# Tuning a minibinder against a CoA-binding domain

The target, a CoA-binding domain-containing protein from unclassified Elusimicrobiota: MEDIIKEFLNQKNIAIAGSFKSKEKVAYEILLKLKNKGYNVFPVNPNLKDVEGLKCYSTVKDIPLKIDAIDIVTPPVVTEKIVEDCKNKGVKYVWMQPGAESEKAIKFCNDNNIKVIHNSCLLVQNI

The starting minibinder, 67 residues long: QSAEERLRDLFRELAEQARKELPPETAELAIRRMGSYLESELAKPNFDEKIIEKVLRSQLENYQGYY

This is the structural model for those sequences.
């Protein structure tokens, strides 16, 4: 798991799917943490047009460039749909935050050679 | 009251909320996942109380279907 976390955090372009309704949301804090550390961040939520002056994409597939890594902070059934989009987009690393994991989604990632991080929160990482 | 005691109190509150608001199987899963996360973080010498609180609340919100 630690090696996969390091590989994830070595990616330059990172998508973040979740709620951005307030700065107290975990997805919002992850967005800000990564943005402030120089990552190119791509917020994903079907109900928003922008956040922090960045375009917000309805799905990861709508991002117009290669995305190797996504951080997911959604209800588990939403996570299950997102990982299908991740396969089609060619995403290699999926980080399911605590509360977003689904055994079905984890199995899907494993079956499609997508590396998965779960049981860990990005906010506690030293980056 | 210590940071650990505050966080365990919060976990108990969120667990009670899960039992009241979620189907029994979902509530059991949510409580186990929140408890496992909390114990993992409390084992660290320099845990961050504010981050742990946010994550525990986020876990319950996700099991409730909010995003």
């Amino acid at each position: 798991m630690e090696d996969i976390i390091k590989e994830f955090l070595n990616q330059k372009n990172i998508a973040i799917a979740g709620s951005f309704k307030s700065k107290e949301k975990v997805a919002y804090e992850i967005l800000l943490k990564l943005k402030n550390k120089g990552y190119n961040v791509f917020p994903v939520n079907p109900n928003l047009k922008d956040v922090e002056g960045l375009k917000c994409y309805s799905t990861v597939k709508d991002i117009p460039l290669k995305i190797d890594a996504i951080d997911i902070v959604t209800p588990p059934v939403v996570t299950e749909k997102i990982v299908e989009d991740c396969k089609n987009k060619g995403v290699k690393y999926v980080w399911m935050q605590p509360g977003a994991e689904s055994e079905k989604a984890i199995k899907f990632c494993n079956d499609n050679n997508i590396k998965v991080i779960h049981n860990s929160c990005l906010l506690v990482q030293n980056i | 009251q210590s940071a650990e005691e505050r966080l365990r109190d919060l976990f108990r509150e969120l667990a009670e909320q899960a039992r009241k608001e979620l189907p029994p199987e979902t509530a059991e899963l949510a409580i186990r996942r929140m408890g496992s996360y909390l114990e993992s973080e409390l084992a660290k010498p320099n845990f961050d109380e504010k981050i742990i609180e946010k994550v525990l609340r986020s876990q319950l919100e996700n099991y409730q279907g909010y995003y």

The target site combines loops, including Val73 to Pro75 and Pro98 to Glu101, with helical residues such as Val26, Glu29, Glu103, Leu123 and Val124. The binder meets it with helix 2, helix 3 and a C-terminal loop.

All structures here are computed models, and all binding outcomes are predictions rather than measurements. Each variant adds one mutation to the template, meaning the best design so far.

## Asparagine 62 to phenylalanine

Problem: Does asparagine 62 to phenylalanine make this a better binder?

Solution: No, it is predicted to be about the same. On helix 3, Asn62 rests against target Thr74, Pro75 and Gly99, and the ring extends that reach to Val73 and Ala100. However, binder Arg33 trades its salt bridge with target Glu103 for a backbone hydrogen bond, and binder Tyr63 loses its packing. Gains and losses may cancel.

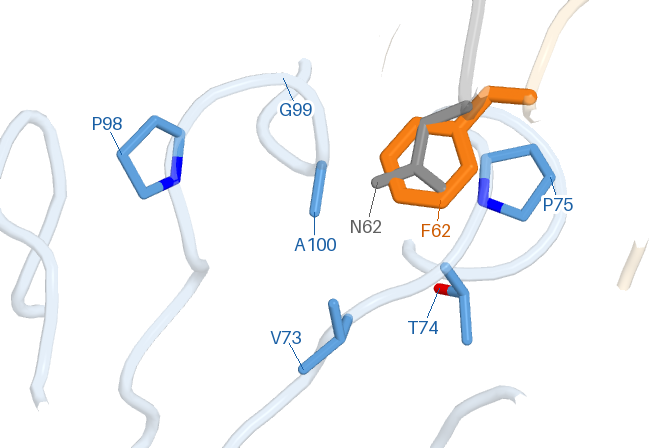
Asparagine 62 to phenylalanine, with the old side chain gray, the new one orange, and target residues including Val73, Thr74, Pro75 and Gly99 blue. Each close-up shows one of several predicted models, with close polar atoms joined by dashes; only those that persist from model to model count as bonds in the text.

## Tyrosine 67 to methionine

Problem: Is tyrosine 67 to methionine a gain-of-affinity mutation?

Solution: No, it reduces predicted affinity. The terminal Tyr67 lies against target Gly18, Asn45, Pro46, Pro75 and Val78, whereas methionine finds no stable contact. A broad, rigid ring probably settles on this surface more readily than a flexible chain.

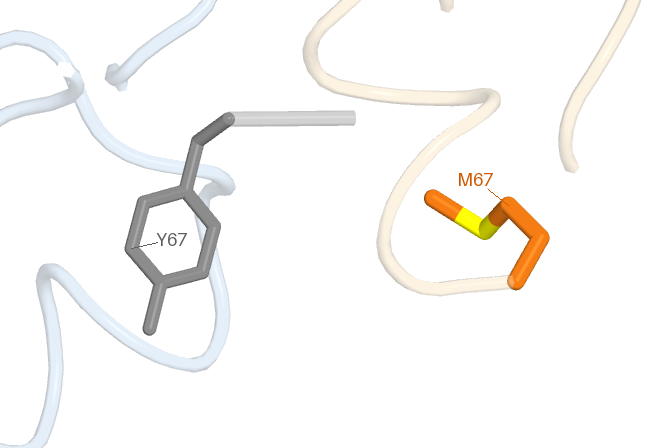
Tyrosine 67 to methionine, with the old binder overlaid on the new pose.

## Arginine 33 to glutamine

Problem: Any binding penalty from arginine 33 to glutamine?

Solution: Yes, the model predicts a penalty. From helix 2, Arg33 packs against target Glu101 and forms a salt bridge with Glu103. Shorter, neutral glutamine only grazes Glu101, and binder Tyr63 slips off target Gly99. This template seems to need a firm contact with the acidic patch.

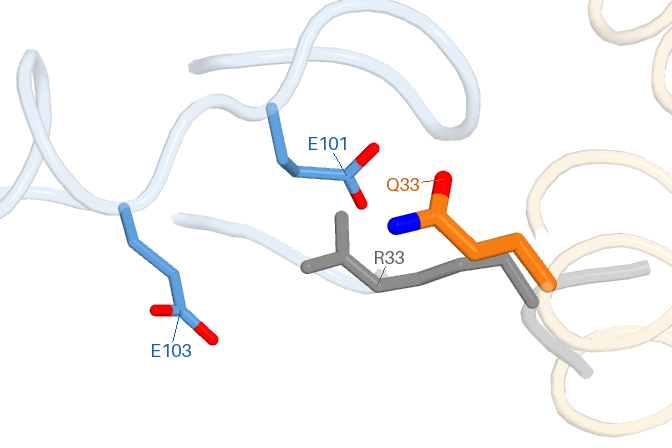
Arginine 33 to glutamine, beside target Glu101 and Glu103.

## Lysine 54 to tryptophan

Problem: Does lysine 54 to tryptophan improve the binder?

Solution: No, it is predicted to be far worse. Lys54, on helix 3, lies along target Val26 and pairs with Glu29. With tryptophan, the model cannot place the binder reliably, so the new contacts are unknown. The bulky ring may simply not fit.

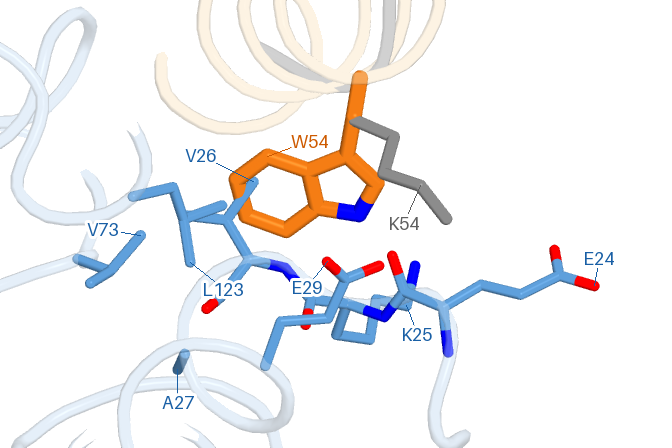
Lysine 54 to tryptophan, overlaid on the template's pose near target Glu24, Val26 and Glu29.

## Tyrosine 66 to proline

Problem: Does tyrosine 66 to proline gain affinity?

Solution: No, computed affinity falls. Tyr66, in the terminal loop, only brushes target Pro75. Proline makes no lasting contact, and binder Tyr63 loses its packing against target Gly99. Proline's restricted backbone may disturb the end of helix 3.

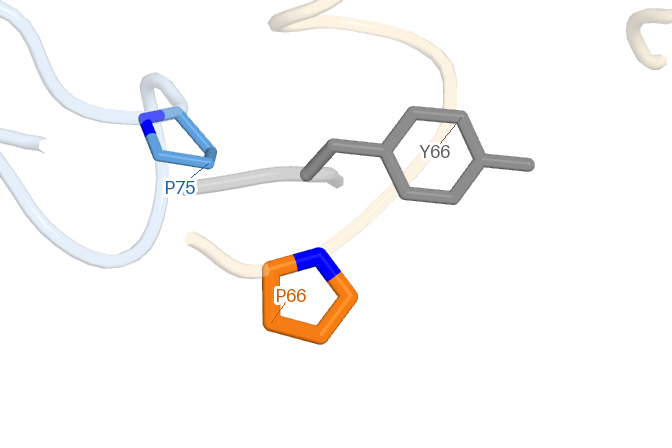
Tyrosine 66 to proline, near target Pro75.

## Tyrosine 66 to lysine

Problem: Any binding penalty from tyrosine 66 to lysine?

Solution: None; it is a predicted bonus. Lysine skims target Pro75 just as tyrosine does, so the contacts do not explain the gain. Lys66 joins the template.

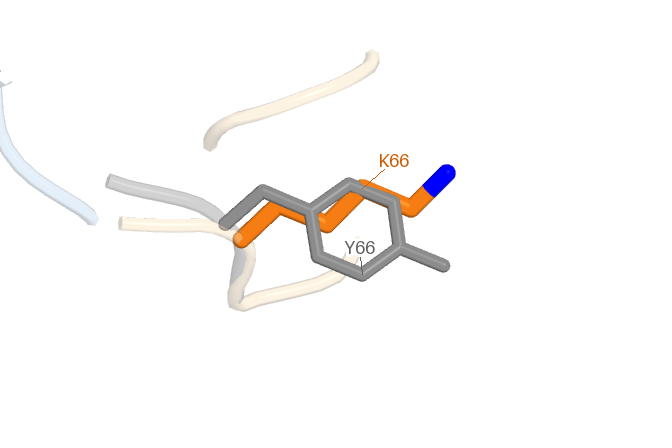
Tyrosine 66 to lysine, with no target residue close enough to show.

## Glutamate 61 to glutamine

Problem: Does glutamate 61 to glutamine make a better binder?

Solution: No, the prediction is essentially no different. On helix 3, Glu61's salt bridge with target Lys25 becomes a hydrogen bond. Binder Tyr63 gains a hydrogen bond to the target's Gly99 backbone, while binder Tyr67 leaves target Val78. A neutral polar partner appears sufficient for Lys25.

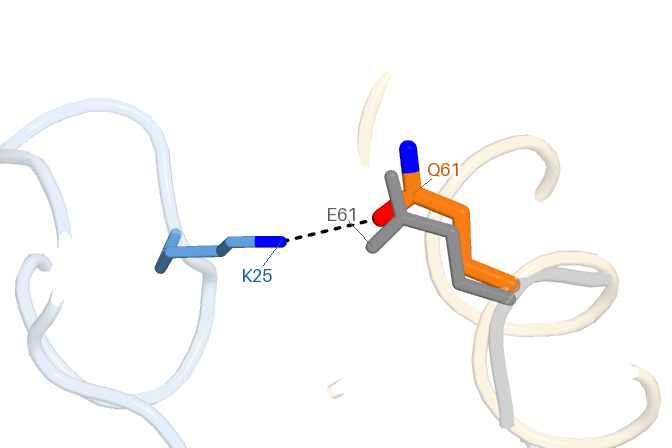
Glutamate 61 to glutamine, beside target Lys25.

## Tyrosine 37 to phenylalanine

Problem: Is tyrosine 37 to phenylalanine a gain-of-affinity mutation?

Solution: Yes, predicted affinity improves. Either ring reaches from helix 2 to target Pro98 and Cys121. Removing the hydroxyl may spare the cost of burying a polar group on this nonpolar patch. The gain comes even though binder Ile51 loses contact with target Val124, and binder Asn62 with target Pro75. Phe37 is carried forward with Lys66.

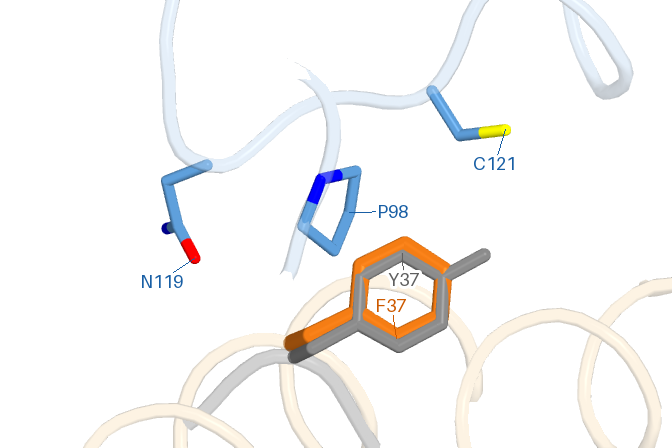
Tyrosine 37 to phenylalanine, near target Pro98, Asn119 and Cys121.

## Arginine 33 to serine

Problem: Any binding penalty from arginine 33 to serine?

Solution: Yes, a penalty is expected. In this template, Arg33 hydrogen bonds to the target's Glu101 backbone and pairs with Glu103. Serine, probably too short, hardly reaches target Gly99 and Glu101. Binder Tyr63 also loses its hydrogen bond to Glu101, and new contacts from binder Asn62 apparently cannot compensate.

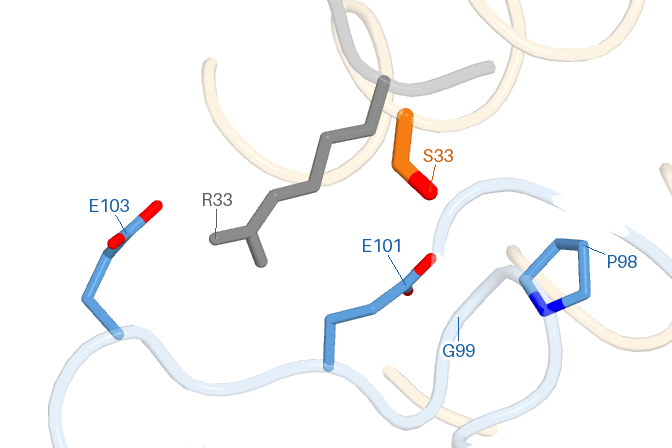
Arginine 33 to serine, near target Gly99, Glu101 and Glu103.

## Serine 58 to isoleucine

Problem: Does serine 58 to isoleucine make this a better binder?

Solution: No, a much worse one in the model. Both side chains touch target Val26 from helix 3. Binder Phe37 gains a backbone hydrogen bond to target Asn119, but binder Arg33 and Lys54 lose their bonds to the target backbone at Glu101 and Glu24, respectively. Isoleucine branches right beside the backbone, which may nudge the binder out of position.

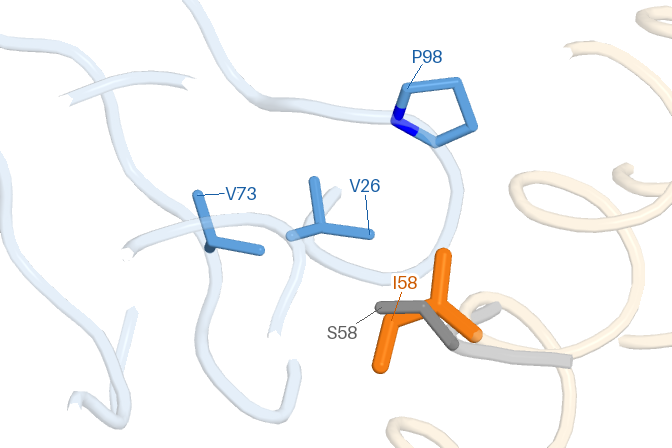
Serine 58 to isoleucine, near target Val26, Val73 and Pro98.

## Glutamate 41 to lysine

Problem: Does glutamate 41 to lysine raise affinity?

Solution: No, it lowers predicted affinity. Glu41, on helix 2, leans on target Val124, which lysine scarcely meets. Binder Tyr67 picks up target Pro46, but binder Arg33, Ser36 and Lys54 lose hydrogen bonds to the target. The charge reversal may shift how the helices sit.

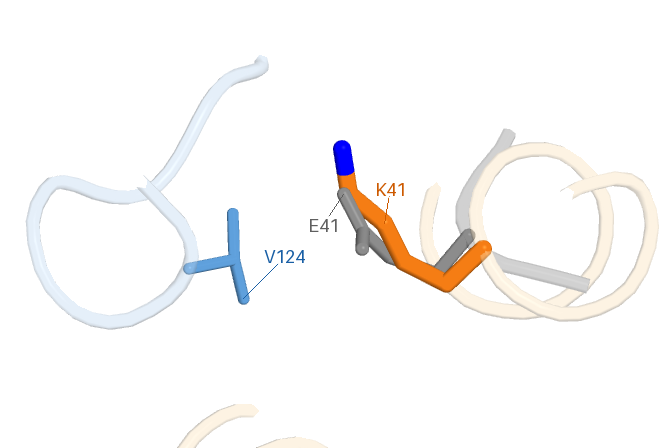
Glutamate 41 to lysine, beside target Val124.

## Asparagine 62 to leucine

Problem: Any binding penalty from asparagine 62 to leucine?

Solution: None; the model predicts a bonus. Leucine keeps asparagine's contacts with target Thr74 and Gly99 and adds Val73 and Pro75, though binder Tyr67 lets go of target Val78. A medium-sized nonpolar side chain plausibly fills this space between loops with less disruption than phenylalanine, although that was tried on an earlier template. Leu62 joins Phe37 and Lys66 in the template.

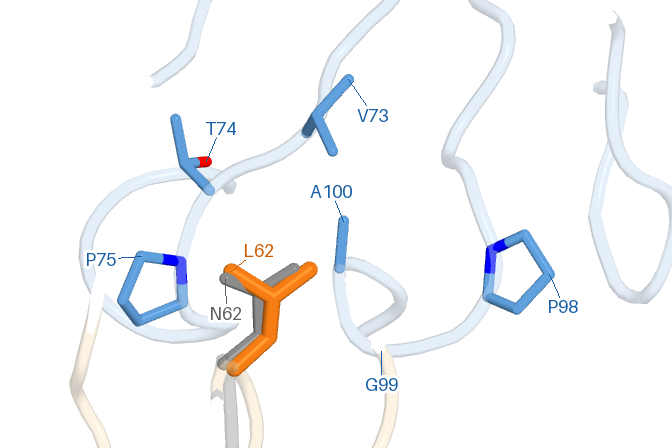
Asparagine 62 to leucine, near target Val73, Thr74, Pro75 and Gly99.

## Arginine 33 to glutamine on the Leu62 template

Problem: Does arginine 33 to glutamine improve this template?

Solution: No, it is predicted to be about level. Arginine's salt bridges with target Glu101 and Glu103 disappear, but glutamine now hydrogen bonds to Glu101. That bond, or the improved interface around it, may explain why a mutation that hurt the starting design is tolerated here.

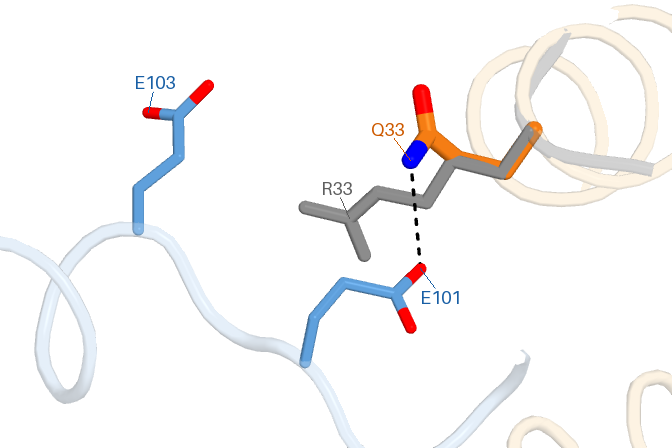
Arginine 33 to glutamine on the Leu62 template, beside target Glu101 and Glu103.

## Lysine 66 to methionine

Problem: Is lysine 66 to methionine a gain-of-affinity mutation?

Solution: No, computed affinity is about unchanged. Both flexible side chains make only glancing contact with target Pro75. This suggests that lysine's earlier benefit does not depend on its charge.

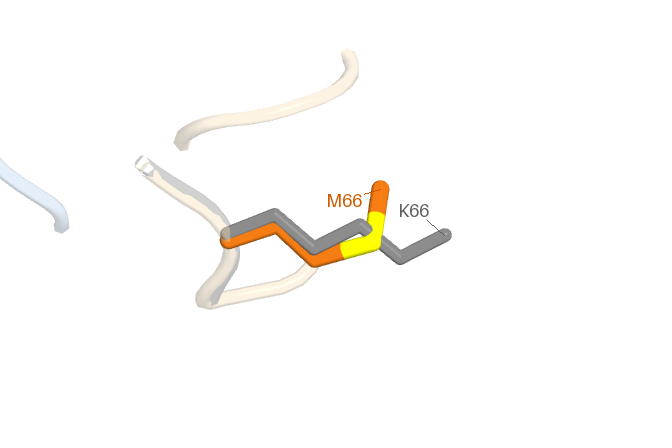
Lysine 66 to methionine, with no target residue near enough to show.

## Isoleucine 51 to valine

Problem: Any binding penalty from isoleucine 51 to valine?

Solution: None is predicted, and no bonus either. Valine is one carbon smaller but still packs against target Leu123 from helix 3. Either branched, nonpolar side chain seems adequate.

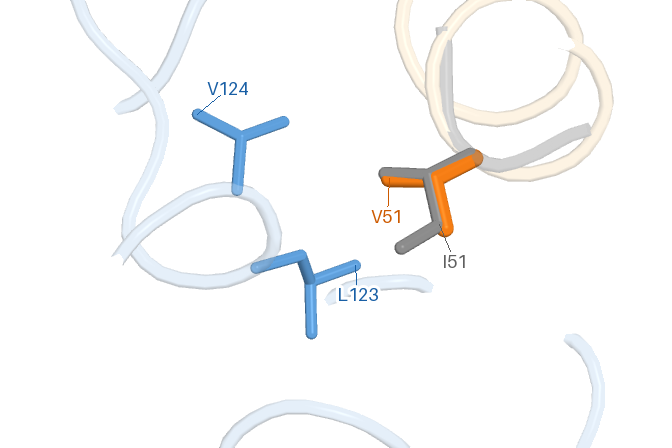
Isoleucine 51 to valine, near target Leu123 and Val124.

## Glutamine 59 to aspartate

Problem: Does glutamine 59 to aspartate make a better binder?

Solution: No, the prediction is far worse. Gln59, on helix 3, nestles against target Pro98 and Gly99. Aspartate keeps these contacts and even hydrogen bonds to the Gly99 backbone, while binder Tyr63 stops packing against target Glu101. Burying a negative charge near that acidic residue probably costs more than the new bond returns.

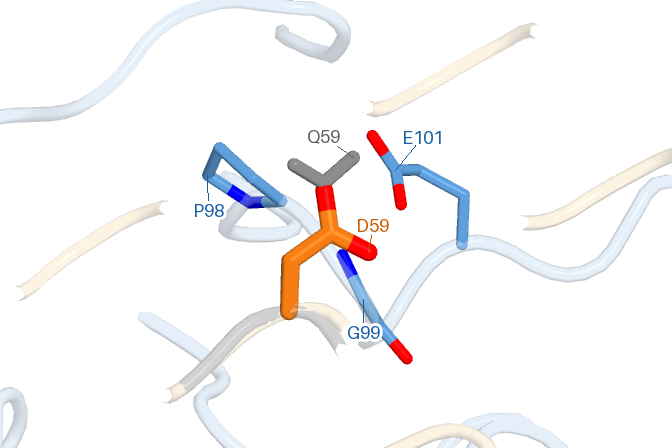
Glutamine 59 to aspartate, near target Pro98, Gly99 and Glu101.

## Serine 58 to glutamine

Problem: Does serine 58 to glutamine gain affinity?

Solution: No, predicted affinity holds roughly steady. Glutamine keeps serine's contact with target Val26 and adds a hydrogen bond to its backbone, while binder Lys54 loses its bond to target Glu24. Since this longer side chain fits, isoleucine's trouble more likely lies in its shape or nonpolar character than its size.

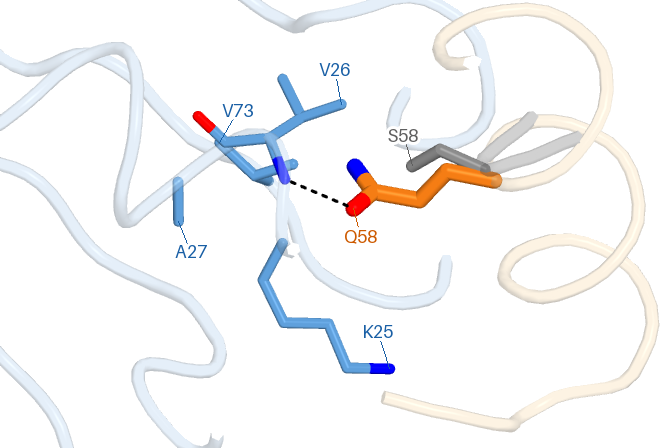
Serine 58 to glutamine, near target Lys25, Val26 and Ala27.

## Serine 36 to glutamate

Problem: Any binding penalty from serine 36 to glutamate?

Solution: Neither a penalty nor a bonus is expected. Ser36, on helix 2, hydrogen bonds to target Asn119, while glutamate has no consistent partner. The bond seems to contribute little, perhaps because water can replace it.

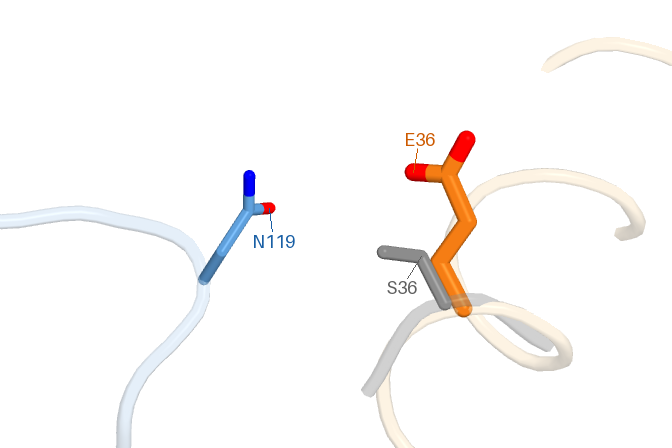
Serine 36 to glutamate, near target Asn119.

## Lysine 54 to glutamate

Problem: Does lysine 54 to glutamate make this a better binder?

Solution: No, it is much the same in the model. Lysine's packing against target Val26, hydrogen bond to the Glu24 backbone and salt bridge with Glu29 all vanish, leaving a like charge near Glu29. The contacts do not explain this tolerance, but it points to bulk rather than lost charge as tryptophan's problem.

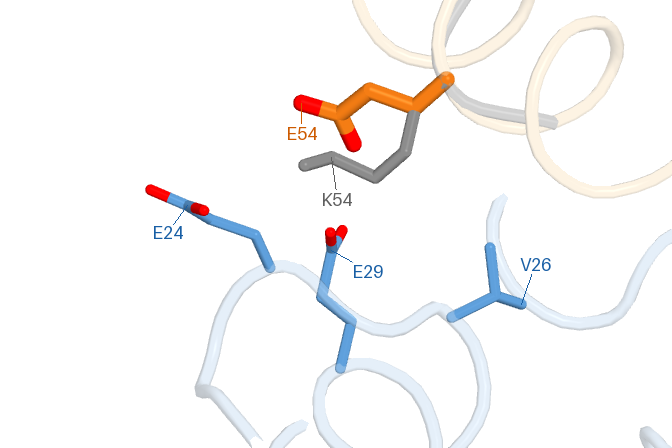
Lysine 54 to glutamate, near target Glu24, Val26 and Glu29.

## The best design

The best design combines tyrosine 37 to phenylalanine, asparagine 62 to leucine and tyrosine 66 to lysine. It is predicted to bind far better than the start, with a confidently modeled interface.

Its sequence: QSAEERLRDLFRELAEQARKELPPETAELAIRRMGSFLESELAKPNFDEKIIEKVLRSQLELYQGKY

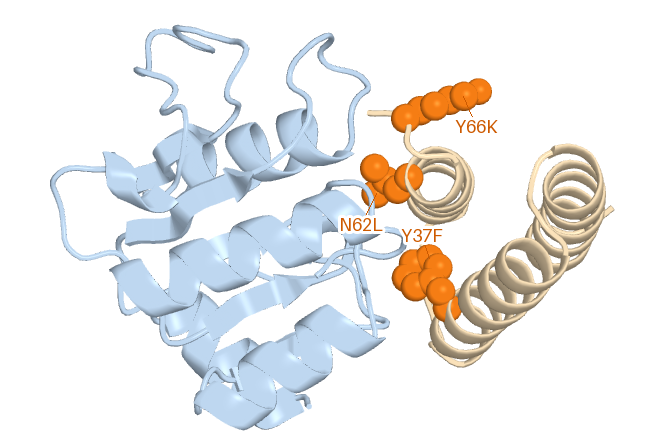
The final complex, with the target pale blue, the binder pale orange and the mutated side chains as orange spheres.

## What this target wants

The predictions favor nonpolar packing against the target's loops: binder Phe37 on Pro98 and Cys121, and binder Leu62 on Val73 to Pro75 and Gly99. They also favor neutral glutamine at binder position 59 and tyrosine at 67. Position 33 does best with a long polar side chain that reaches target Glu101, arginine being the most dependable. Glutamate is preferred to lysine at 41, and flexible lysine or methionine suits 66.

The models leave room for valine at binder position 51, glutamine at 58 or 61, and glutamate at 36 or 54, each tried singly. They most strongly disfavor tryptophan at 54, isoleucine at 58 and aspartate at 59, and also argue against serine at 33, proline at 66 and methionine at 67.